Engineer: The target is bis(5'-nucleosyl)-tetraphosphatase (symmetrical) from Salimicrobium: MNTNREVLKEFVRPHLTEERFRHTIRVTDTAHQLSGRFGGDSDKIEEAGMLHDYAKFRPKEEMARWISGSVELPKDLLDYSPVLWHGPVAVKMLEKEWGPLQPEVRTAIASHTTGKAHMSLYDKIIFLADYIEPARAFPGVEEVREIAEESLDRACLAALTNTIGFLMKKKQTVYPDTFHAYNELQRKQEEHYG

The starting nanobody, numbered sequentially like the target, is: QVQLVESGGGLVQAGGSLRLSCGASGTIERIYLMGWYRQASGKQRELVASIIGLSALKYADSVKGRFTISRDNAKNTVYLQMNSLKPEDTAVYYCKATLETNKEIDDYWGQGTQVTVSS

Predicted structure:
């Protein structure tokens, strides 16, 4: 039994619905599977996965105050869908309510919905785990799961491509970091394959 | 080495109060959880109260409103104020801490302190 898991469960459970709590477990377990394949420190994976949705159900007005009041958070988040706020806001809340976060854990939580330019191994693993965890059933997810068996970068690129395509078809805005993540991984793939 | 030392147990009449203390000694890099469990004779050990992270409090339903957990971070010490005690609160009370030491996170338990509530 993982001692860190039990403490993290007790910490996050009051803030999540039962369904979101089960999703959190699935994401964390998926992230460990990816880490076993692609590397990384299992304690960092555990913490980032278990905490990633910490702010998911906080009132939108509260999250907006956190964004407005935090020097480190980009204010342009307020111009985009509130569904993008909980990652960056969770980091600030966690530093106050949970304790200090290692840099790799902090960025993985902050960017888990949008991605970003220059994603670390941990950023990629948590982003992808959130996209492919076993209960996800949206179109295209099985192809991404297959790619994830072989390549972390290609799987992240596929997930970003699907996300951007979906948002554009629905005529919704795309946060700039999502394009930065896509462009960086796309350039890397072009250099590698040529 | 980390050691947890409980104190403050004893015999008290129903309706009375006790205050338990648990100090954690040794080189501690971070405290993730400190709290209290209890075990009545013939029963399983159960959570009484805990402090998780910096400020999250959890209480067993049976003690809510009667027991208060608090922590002195400067002393790595957790307290349990037990008011309005009932005979069913009679148990051995164990301190638990989840701590990071030497870059590892692990659980530590005290040896326990007896609380007996007479009717």
């Amino acid at each position: 039994m993982n001692t860190n898991r039990e403490v993290l469960k007790e910490f996050v459970r009051p803030h999540l619905t039962e369904e979101r709590f089960r999703h959190t477990i699935r994401v964390t377990d998926t992230a460990h599977q990816l880490s076993g394949r692609f590397g990384g420190d299992s304690d960092k994976i555990e913490e980032a996965g278990m905490l990633h949705d910490y702010a998911k159900f906080r009132p939108k007005e509260e999250m907006a105050r956190w964004i407005s009041g935090s020097v480190e958070l980009p204010k342009d988040l307020l111009d985009y869908s509130p569904v993008l706020w909980h990652g960056p806001v969770a980091v600030k809340m966690l530093e106050k309510e949970w304790g200090p976060l290692q840099p790799e854990v902090r960025t993985a939580i902050a960017s888990h919905t949008t991605g970003k330019a220059h994603m670390s191994l941990y950023d990629k693993i948590i982003f992808l785990a959130d996209y492919i965890e076993p209960a996800r059933a949206f179109p295209g997810v099985e192809e991404v799961r297959e790619i994830a068996e072989e390549s972390l970068d290609r799987a992240c690129l596929a997930a970003l491509t699907n996300t951007i395509g979906f948002l554009m078809k629905k005529k919704q805005t795309v946060y700039p970091d999502t394009f930065h993540a896509y462009n960086e991984l796309q350039r890397k793939q072009e250099e590698h394959y040529g | 080495q980390v050691q947890l030392v409980e104190s403050g147990g004893g015999l008290v009449q129903a309706g009375g109060s006790l205050r338990l203390s648990c100090g954690a000694s040794g080189t501690i890099e971070r405290i993730y959880l400190m709290g209290w469990y209890r075990q009545a004779s013939g029963k399983q050990r159960e959570l009484v109260a805990s402090i998780i992270g910096l400020s999250a409090l959890k209480y067993a339903d049976s003690v809510k409103g009667r027991f208060t957990i608090s922590r002195d971070n400067a002393k790595n010490t957790v307290y349990l104020q037990m008011n309005s005690l009932k005979p069913e609160d009679t148990a051995v009370y164990y301190c638990k801490a989840t701590l990071e030491t030497n870059k590892e996170i692990d659980d530590y338990w005290g040896q326990g302190t007896q609380v007996t509530v007479s009717s």

Analyst: However plausible, these structures and binding effects are computed, not measured.

Engineer: Do Y32Q and T98G strengthen the binder's hold?

Analyst: No, predicted binding gets much weaker, and the candidate has no reliable pose. In the baseline, the binder's CDR1 Tyr32 rests on target Trp98, and its CDR3 Thr98 on target Val7. Trimming both side chains may leave this greasy patch uncovered.

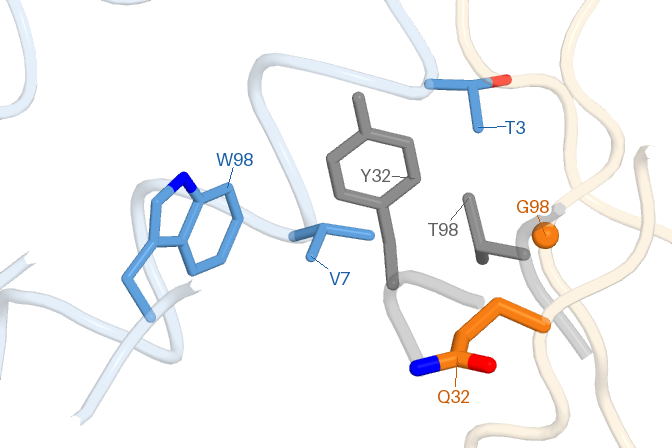
Y32Q and T98G overlaid on the baseline pose near target Thr3, Val7 and Trp98, with old side chains gray, new ones orange and target residues blue. Throughout, dashed lines are the polar contacts of just the one model drawn; the discussion ignores those that don't recur across predictions.

Engineer: Can Y32W with I52K be regarded as beneficial?

Analyst: No, the pair is predicted to be highly detrimental, with no dependable placement. The binder's CDR2 Ile52 lies against target Glu10 and Phe11. Lysine may bury a charge there, or tryptophan may crowd target Trp98.

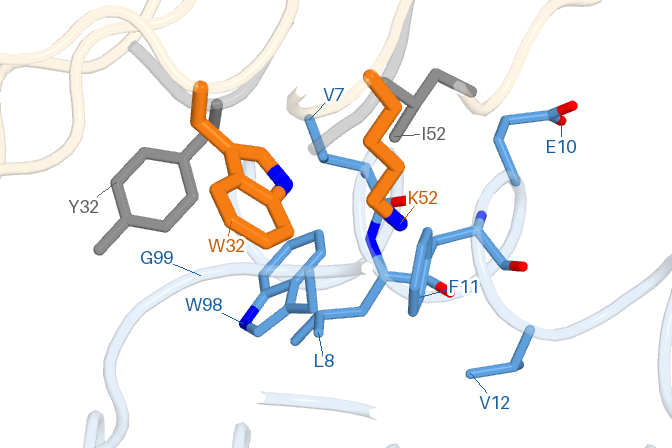
Y32W and I52K overlaid on the baseline pose near target Glu10, Phe11 and Trp98.

Engineer: Is the R30D, G53D, S55P candidate a poorer binder than the baseline?

Analyst: Yes, far poorer in prediction, and its pose is uncertain. Binder Arg30 normally hydrogen-bonds to the backbone of target Pro100, while binder Gly53 and Ser55 graze target Glu97. Two new aspartates could repel this acidic surface, and proline could distort CDR2.

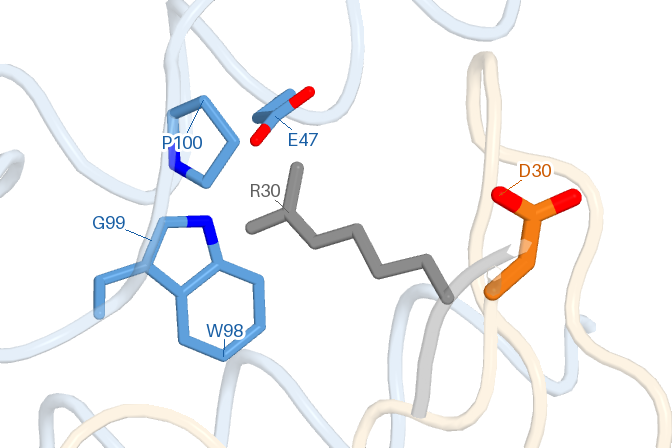
R30D overlaid on the baseline pose near target Glu47, Gly99 and Pro100.

Engineer: Is E100R with D107T an upgrade or a downgrade?

Analyst: A predicted upgrade, and the new baseline. In CDR3, position 100 makes no steady contact before or after, and Thr107 only brushes target Thr3, where aspartate packed. Binder Ser55 gains a backbone hydrogen bond to target Glu97, while binder Arg30 stops packing on target Pro100. The contacts explain little, but shedding two negative charges plausibly suits an acidic target.

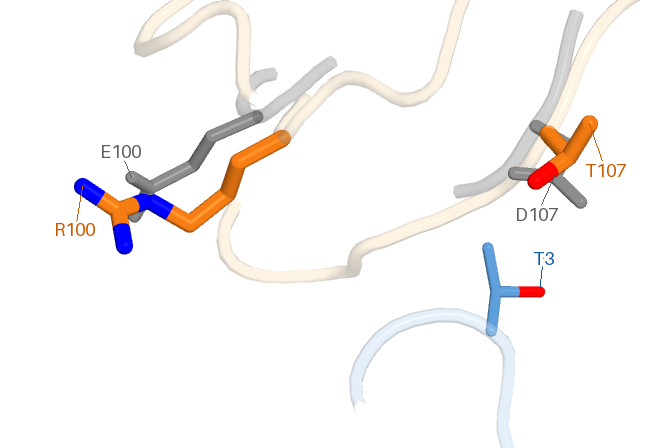
E100R and D107T, with target Thr3.

Engineer: What happens to affinity with R30S and Y32T?

Analyst: Predicted affinity falls. Binder Thr32 keeps contact with target Trp98 and adds a hydrogen bond to target Asn4. However, the short Ser30 loses arginine's bond to target Pro100, and the binder's Ser55 backbone bond disappears. Those losses may outweigh the gain.

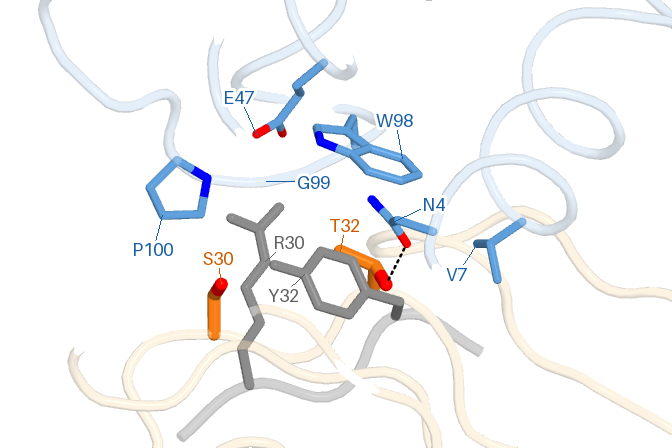
R30S and Y32T near target Asn4, Trp98 and Pro100.

Engineer: Do Y32N and T98V strengthen binding?

Analyst: Yes, modelled binding strengthens, and both carry forward. Binder Asn32 hydrogen-bonds to target Asn4 while still touching target Trp98. Binder Val98 replaces a hydroxyl with a methyl beside target Val7, a natural hydrophobic match, and also reaches Asn4.

The pose shifts, too. Binder Arg30 and Lys58 form salt bridges with target Glu47 and Glu10 respectively, and binder Ile52 reaches target Trp98, although the Ser55 backbone bond goes. Neither mutation can take sole credit.

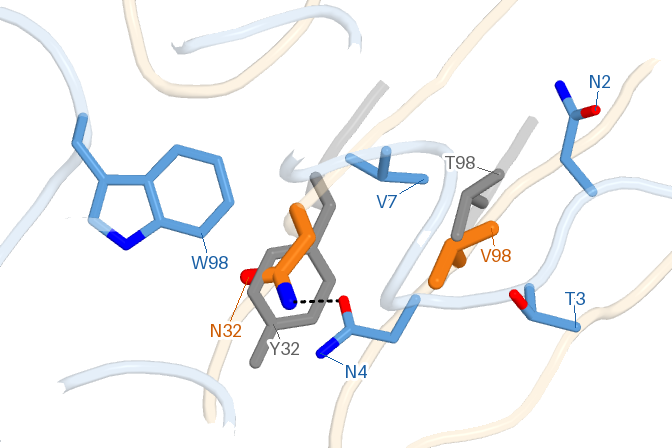
Y32N and T98V near target Asn4, Val7 and Trp98.

Engineer: Are G53S and S55H beneficial?

Analyst: No, they are predicted to be severely detrimental, leaving no trustworthy pose. Both CDR2 positions only skim target Glu97, but the loop may need glycine's flexibility or lack room for larger side chains.

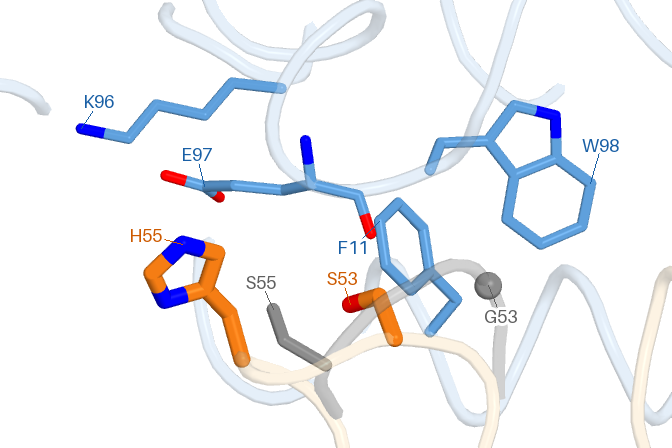
G53S and S55H overlaid on the baseline pose near target Glu97 and Trp98.

Engineer: Does R30K with L54T make a poorer binder?

Analyst: Yes, a much poorer one computationally, with its placement unresolved. Lysine keeps the charge but may not bridge target Glu47 and Pro100 as arginine does. The binder's CDR2 Leu54 covers target Lys96 through Gly99 and makes backbone hydrogen bonds there, and threonine offers less hydrophobic surface.

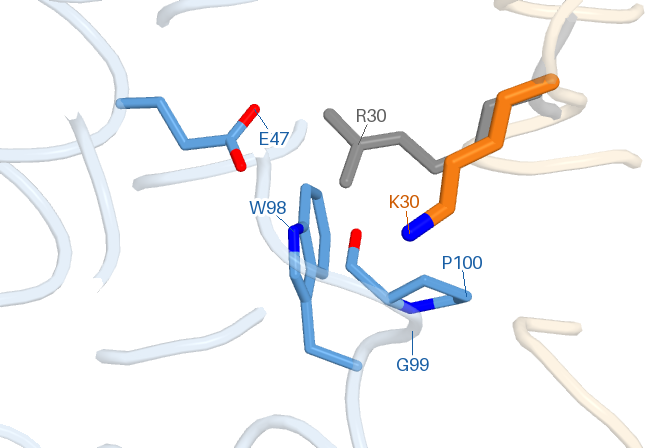
R30K overlaid on the baseline pose near target Glu47, Trp98 and Pro100.

Engineer: Are S55V, T101A and I105F together an upgrade or a downgrade?

Analyst: An upgrade in the predictions, so this becomes the baseline. Binder Val55 packs against target Glu97 and restores the backbone hydrogen bond, perhaps because valine favors an extended backbone. In CDR3, Phe105 meets target Asn4 and Asp43 as isoleucine did, with a broader face, and position 101 still has no lasting contact. Binder Val98 lets go of Asn4. The individual contributions remain unclear.

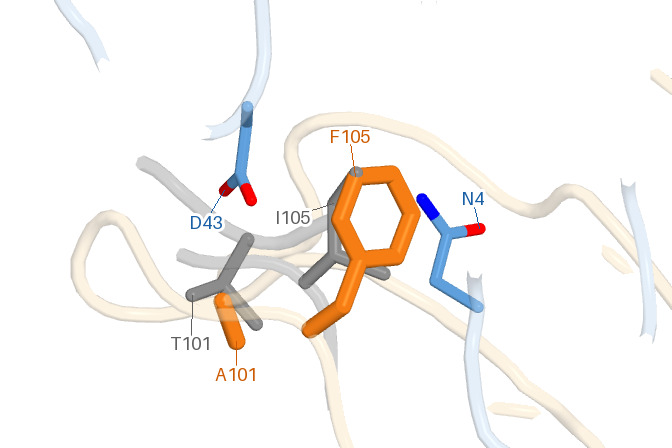
I105F and T101A, with target Asn4 and Asp43.

Engineer: How does affinity respond to G53F, K96Q and F105N?

Analyst: Computed affinity falls steeply, and no convincing pose emerges. A ring at binder position 53 may crowd target Glu97 and Trp98, while Asn105 gives up the aromatic surface against target Asn4 and Asp43. Binder Lys96 has no steady contact to lose, though its positive charge goes.

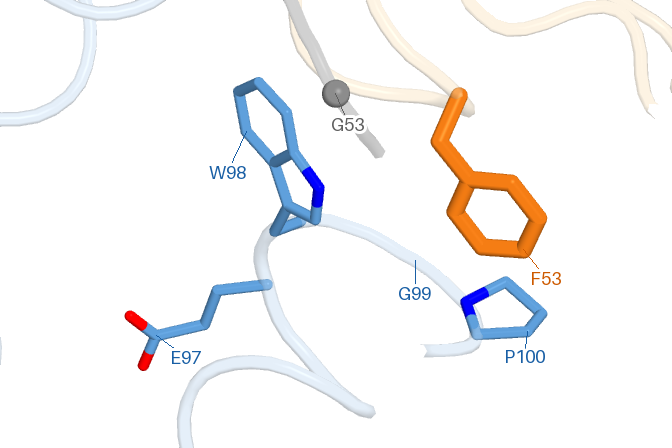
G53F near target Glu97, Trp98 and Gly99.

Engineer: Do A56S, R100S and K103G tighten the binder's grip?

Analyst: No, predicted binding gets weaker. In this baseline, binder Arg100 forms salt bridges with target Asp41 and Asp43, and serine loses both, which is the likeliest cause. Binder position 56 still rests on target Phe11, and position 103 still just grazes Asp43, now without its charge.

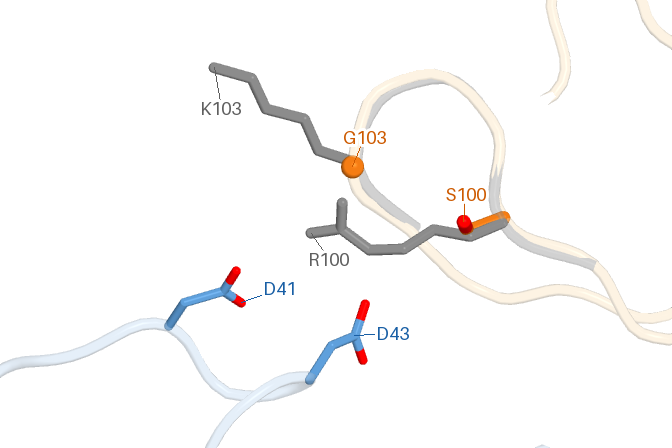
R100S and K103G near target Asp41 and Asp43.

Engineer: Can L33R, I52V and R100T be considered beneficial?

Analyst: No, they are expected to be very detrimental, and the pose is unreliable. Arginine puts a charge where the binder's CDR1 Leu33 meets target Val7. Valine shortens Ile52, which spans target Val7, Glu10, Phe11 and Trp98, and threonine cannot make Arg100's salt bridges. Any of these could hurt.

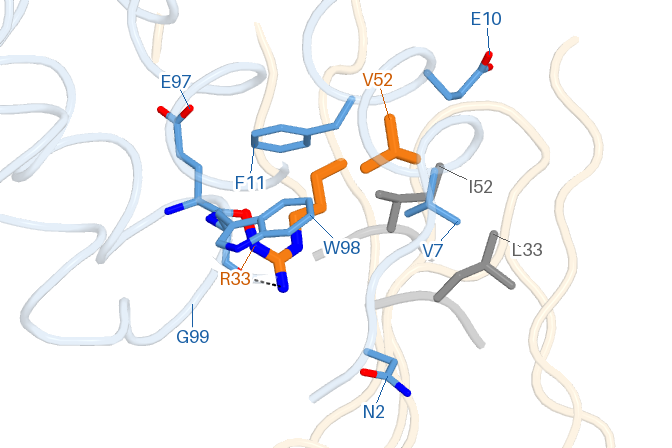
L33R and I52V near target Val7, Glu10, Phe11 and Trp98.

Engineer: Is the R30Y, I52A candidate a poorer binder?

Analyst: Yes, it is modelled as far poorer. Binder Tyr30 lies on target Trp98, Gly99 and Pro100 but loses arginine's salt bridge and hydrogen bond. Binder Ala52 reaches only target Phe11, probably leaving a hollow. Binder Arg100 and Phe105 pick up target Gln102 and Glu47 respectively, apparently without compensating.

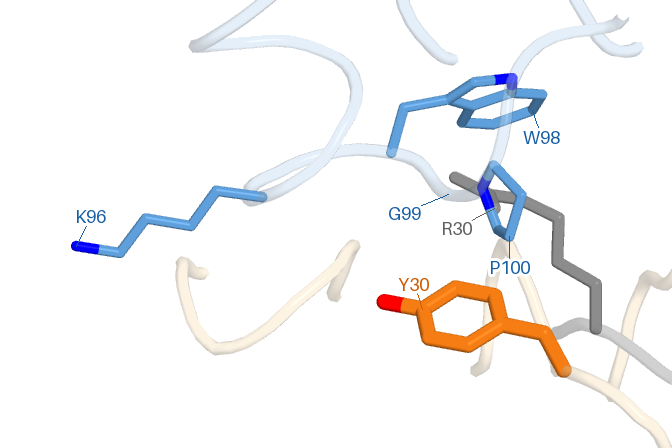
R30Y near target Trp98, Gly99 and Pro100, with the old binder overlaid on the new pose.

Engineer: Is I52H with K96F an upgrade or a downgrade?

Analyst: A large predicted downgrade, with no credible pose. Histidine's polar ring may fit badly where binder Ile52 nestles among target Val7, Phe11 and Trp98. Any effect from binder position 96 is probably indirect.

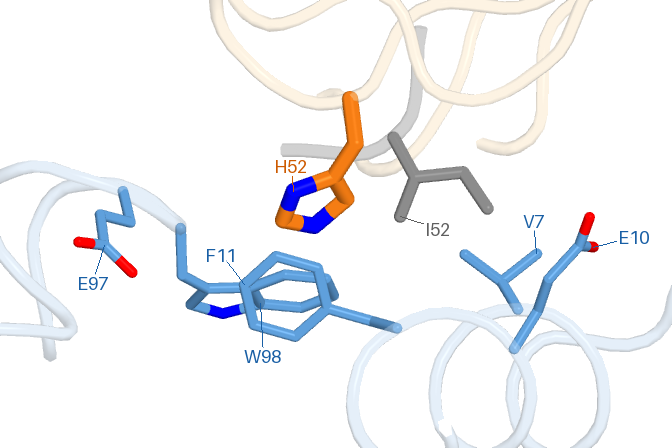
I52H overlaid on the baseline pose near target Val7, Phe11 and Trp98.

Engineer: What happens to affinity when V55Y and R100H are introduced?

Analyst: Expected affinity falls sharply. Binder Tyr55 only brushes target Lys96 and Glu97, losing valine's packing and backbone bond. Binder His100 hydrogen-bonds to target Asp43, but this shorter, mostly neutral side chain replaces neither salt bridge.

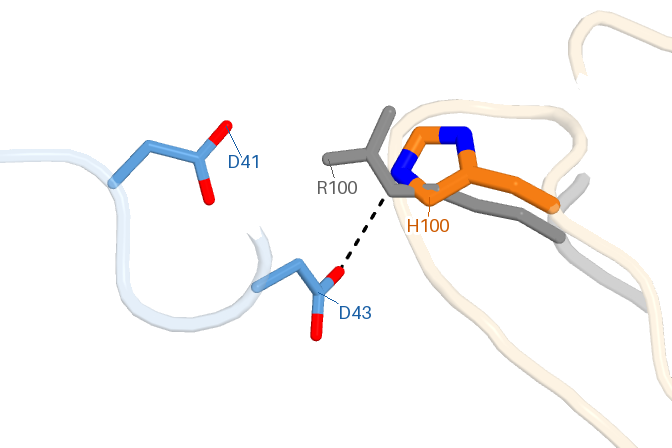
R100H near target Asp41 and Asp43.

Engineer: Do R30Y, A56Q and F105L strengthen binding?

Analyst: No, modelled binding weakens. Binder Tyr30 trades target Glu47 and Pro100 for a hydrogen bond to target Gln102, while binder Leu105 keeps phenylalanine's partners. Binder Gln56 and Leu54 gain hydrogen bonds to the backbones of target Phe11 and Trp98 respectively. Yet binder Ile52 loses target Val7 and Trp98, and Val55 loses its backbone bond, so the new bonds seem to come at the cost of central packing.

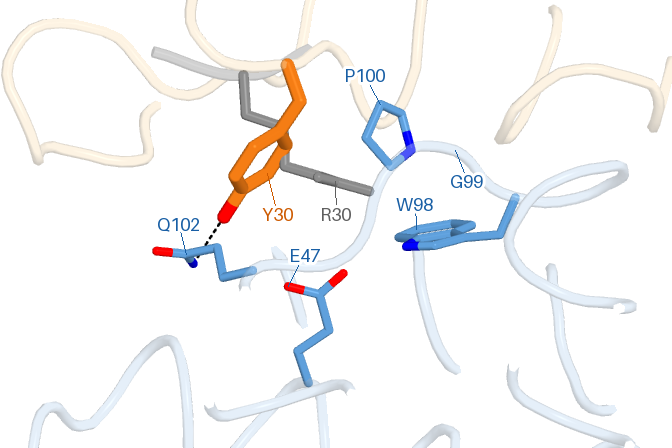
R30Y near target Glu47, Pro100 and Gln102.

Engineer: Which design is best overall?

Analyst: The one carrying Y32N, S55V, T98V, E100R, T101A, I105F and D107T. It has a confident interface and is predicted to bind far better than the start: QVQLVESGGGLVQAGGSLRLSCGASGTIERINLMGWYRQASGKQRELVASIIGLVALKYADSVKGRFTISRDNAKNTVYLQMNSLKPEDTAVYYCKAVLRANKEFDTYWGQGTQVTVSS

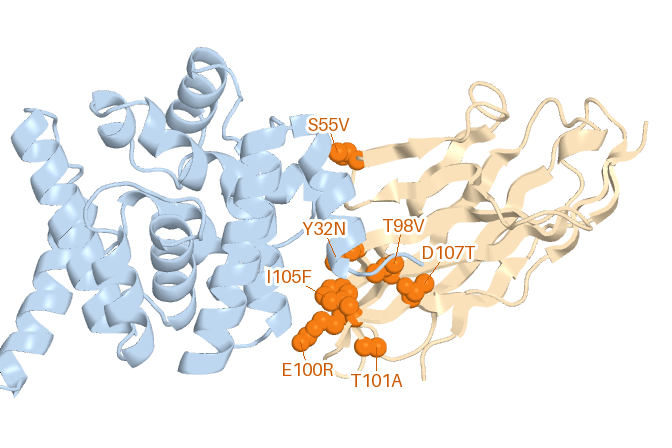
The final complex, with the target pale blue, the binder pale orange and mutated side chains as orange spheres.

Engineer: What does this target want from a binder?

Analyst: The predictions favor a hydrophobic center with positive charges around it. The binder's Leu33, Ile52, Leu54, Ala56 and Val98 cover the target's Val7, Phe11 and Trp98. Binder Leu54 and Val55 pair their backbones with target Glu97, while binder Asn32 hydrogen-bonds to target Asn4 and binder Phe105 packs beside it. At the rim, the binder's Arg30, Lys58 and Arg100 meet the target's Glu47, Glu10 and Asp41/Asp43 respectively.

They disfavor replacing either arginine, shrinking Ile52 or making it polar, enlarging Gly53, and putting bulky rings at binder position 55. Because every candidate combines mutations, these preferences are inferences.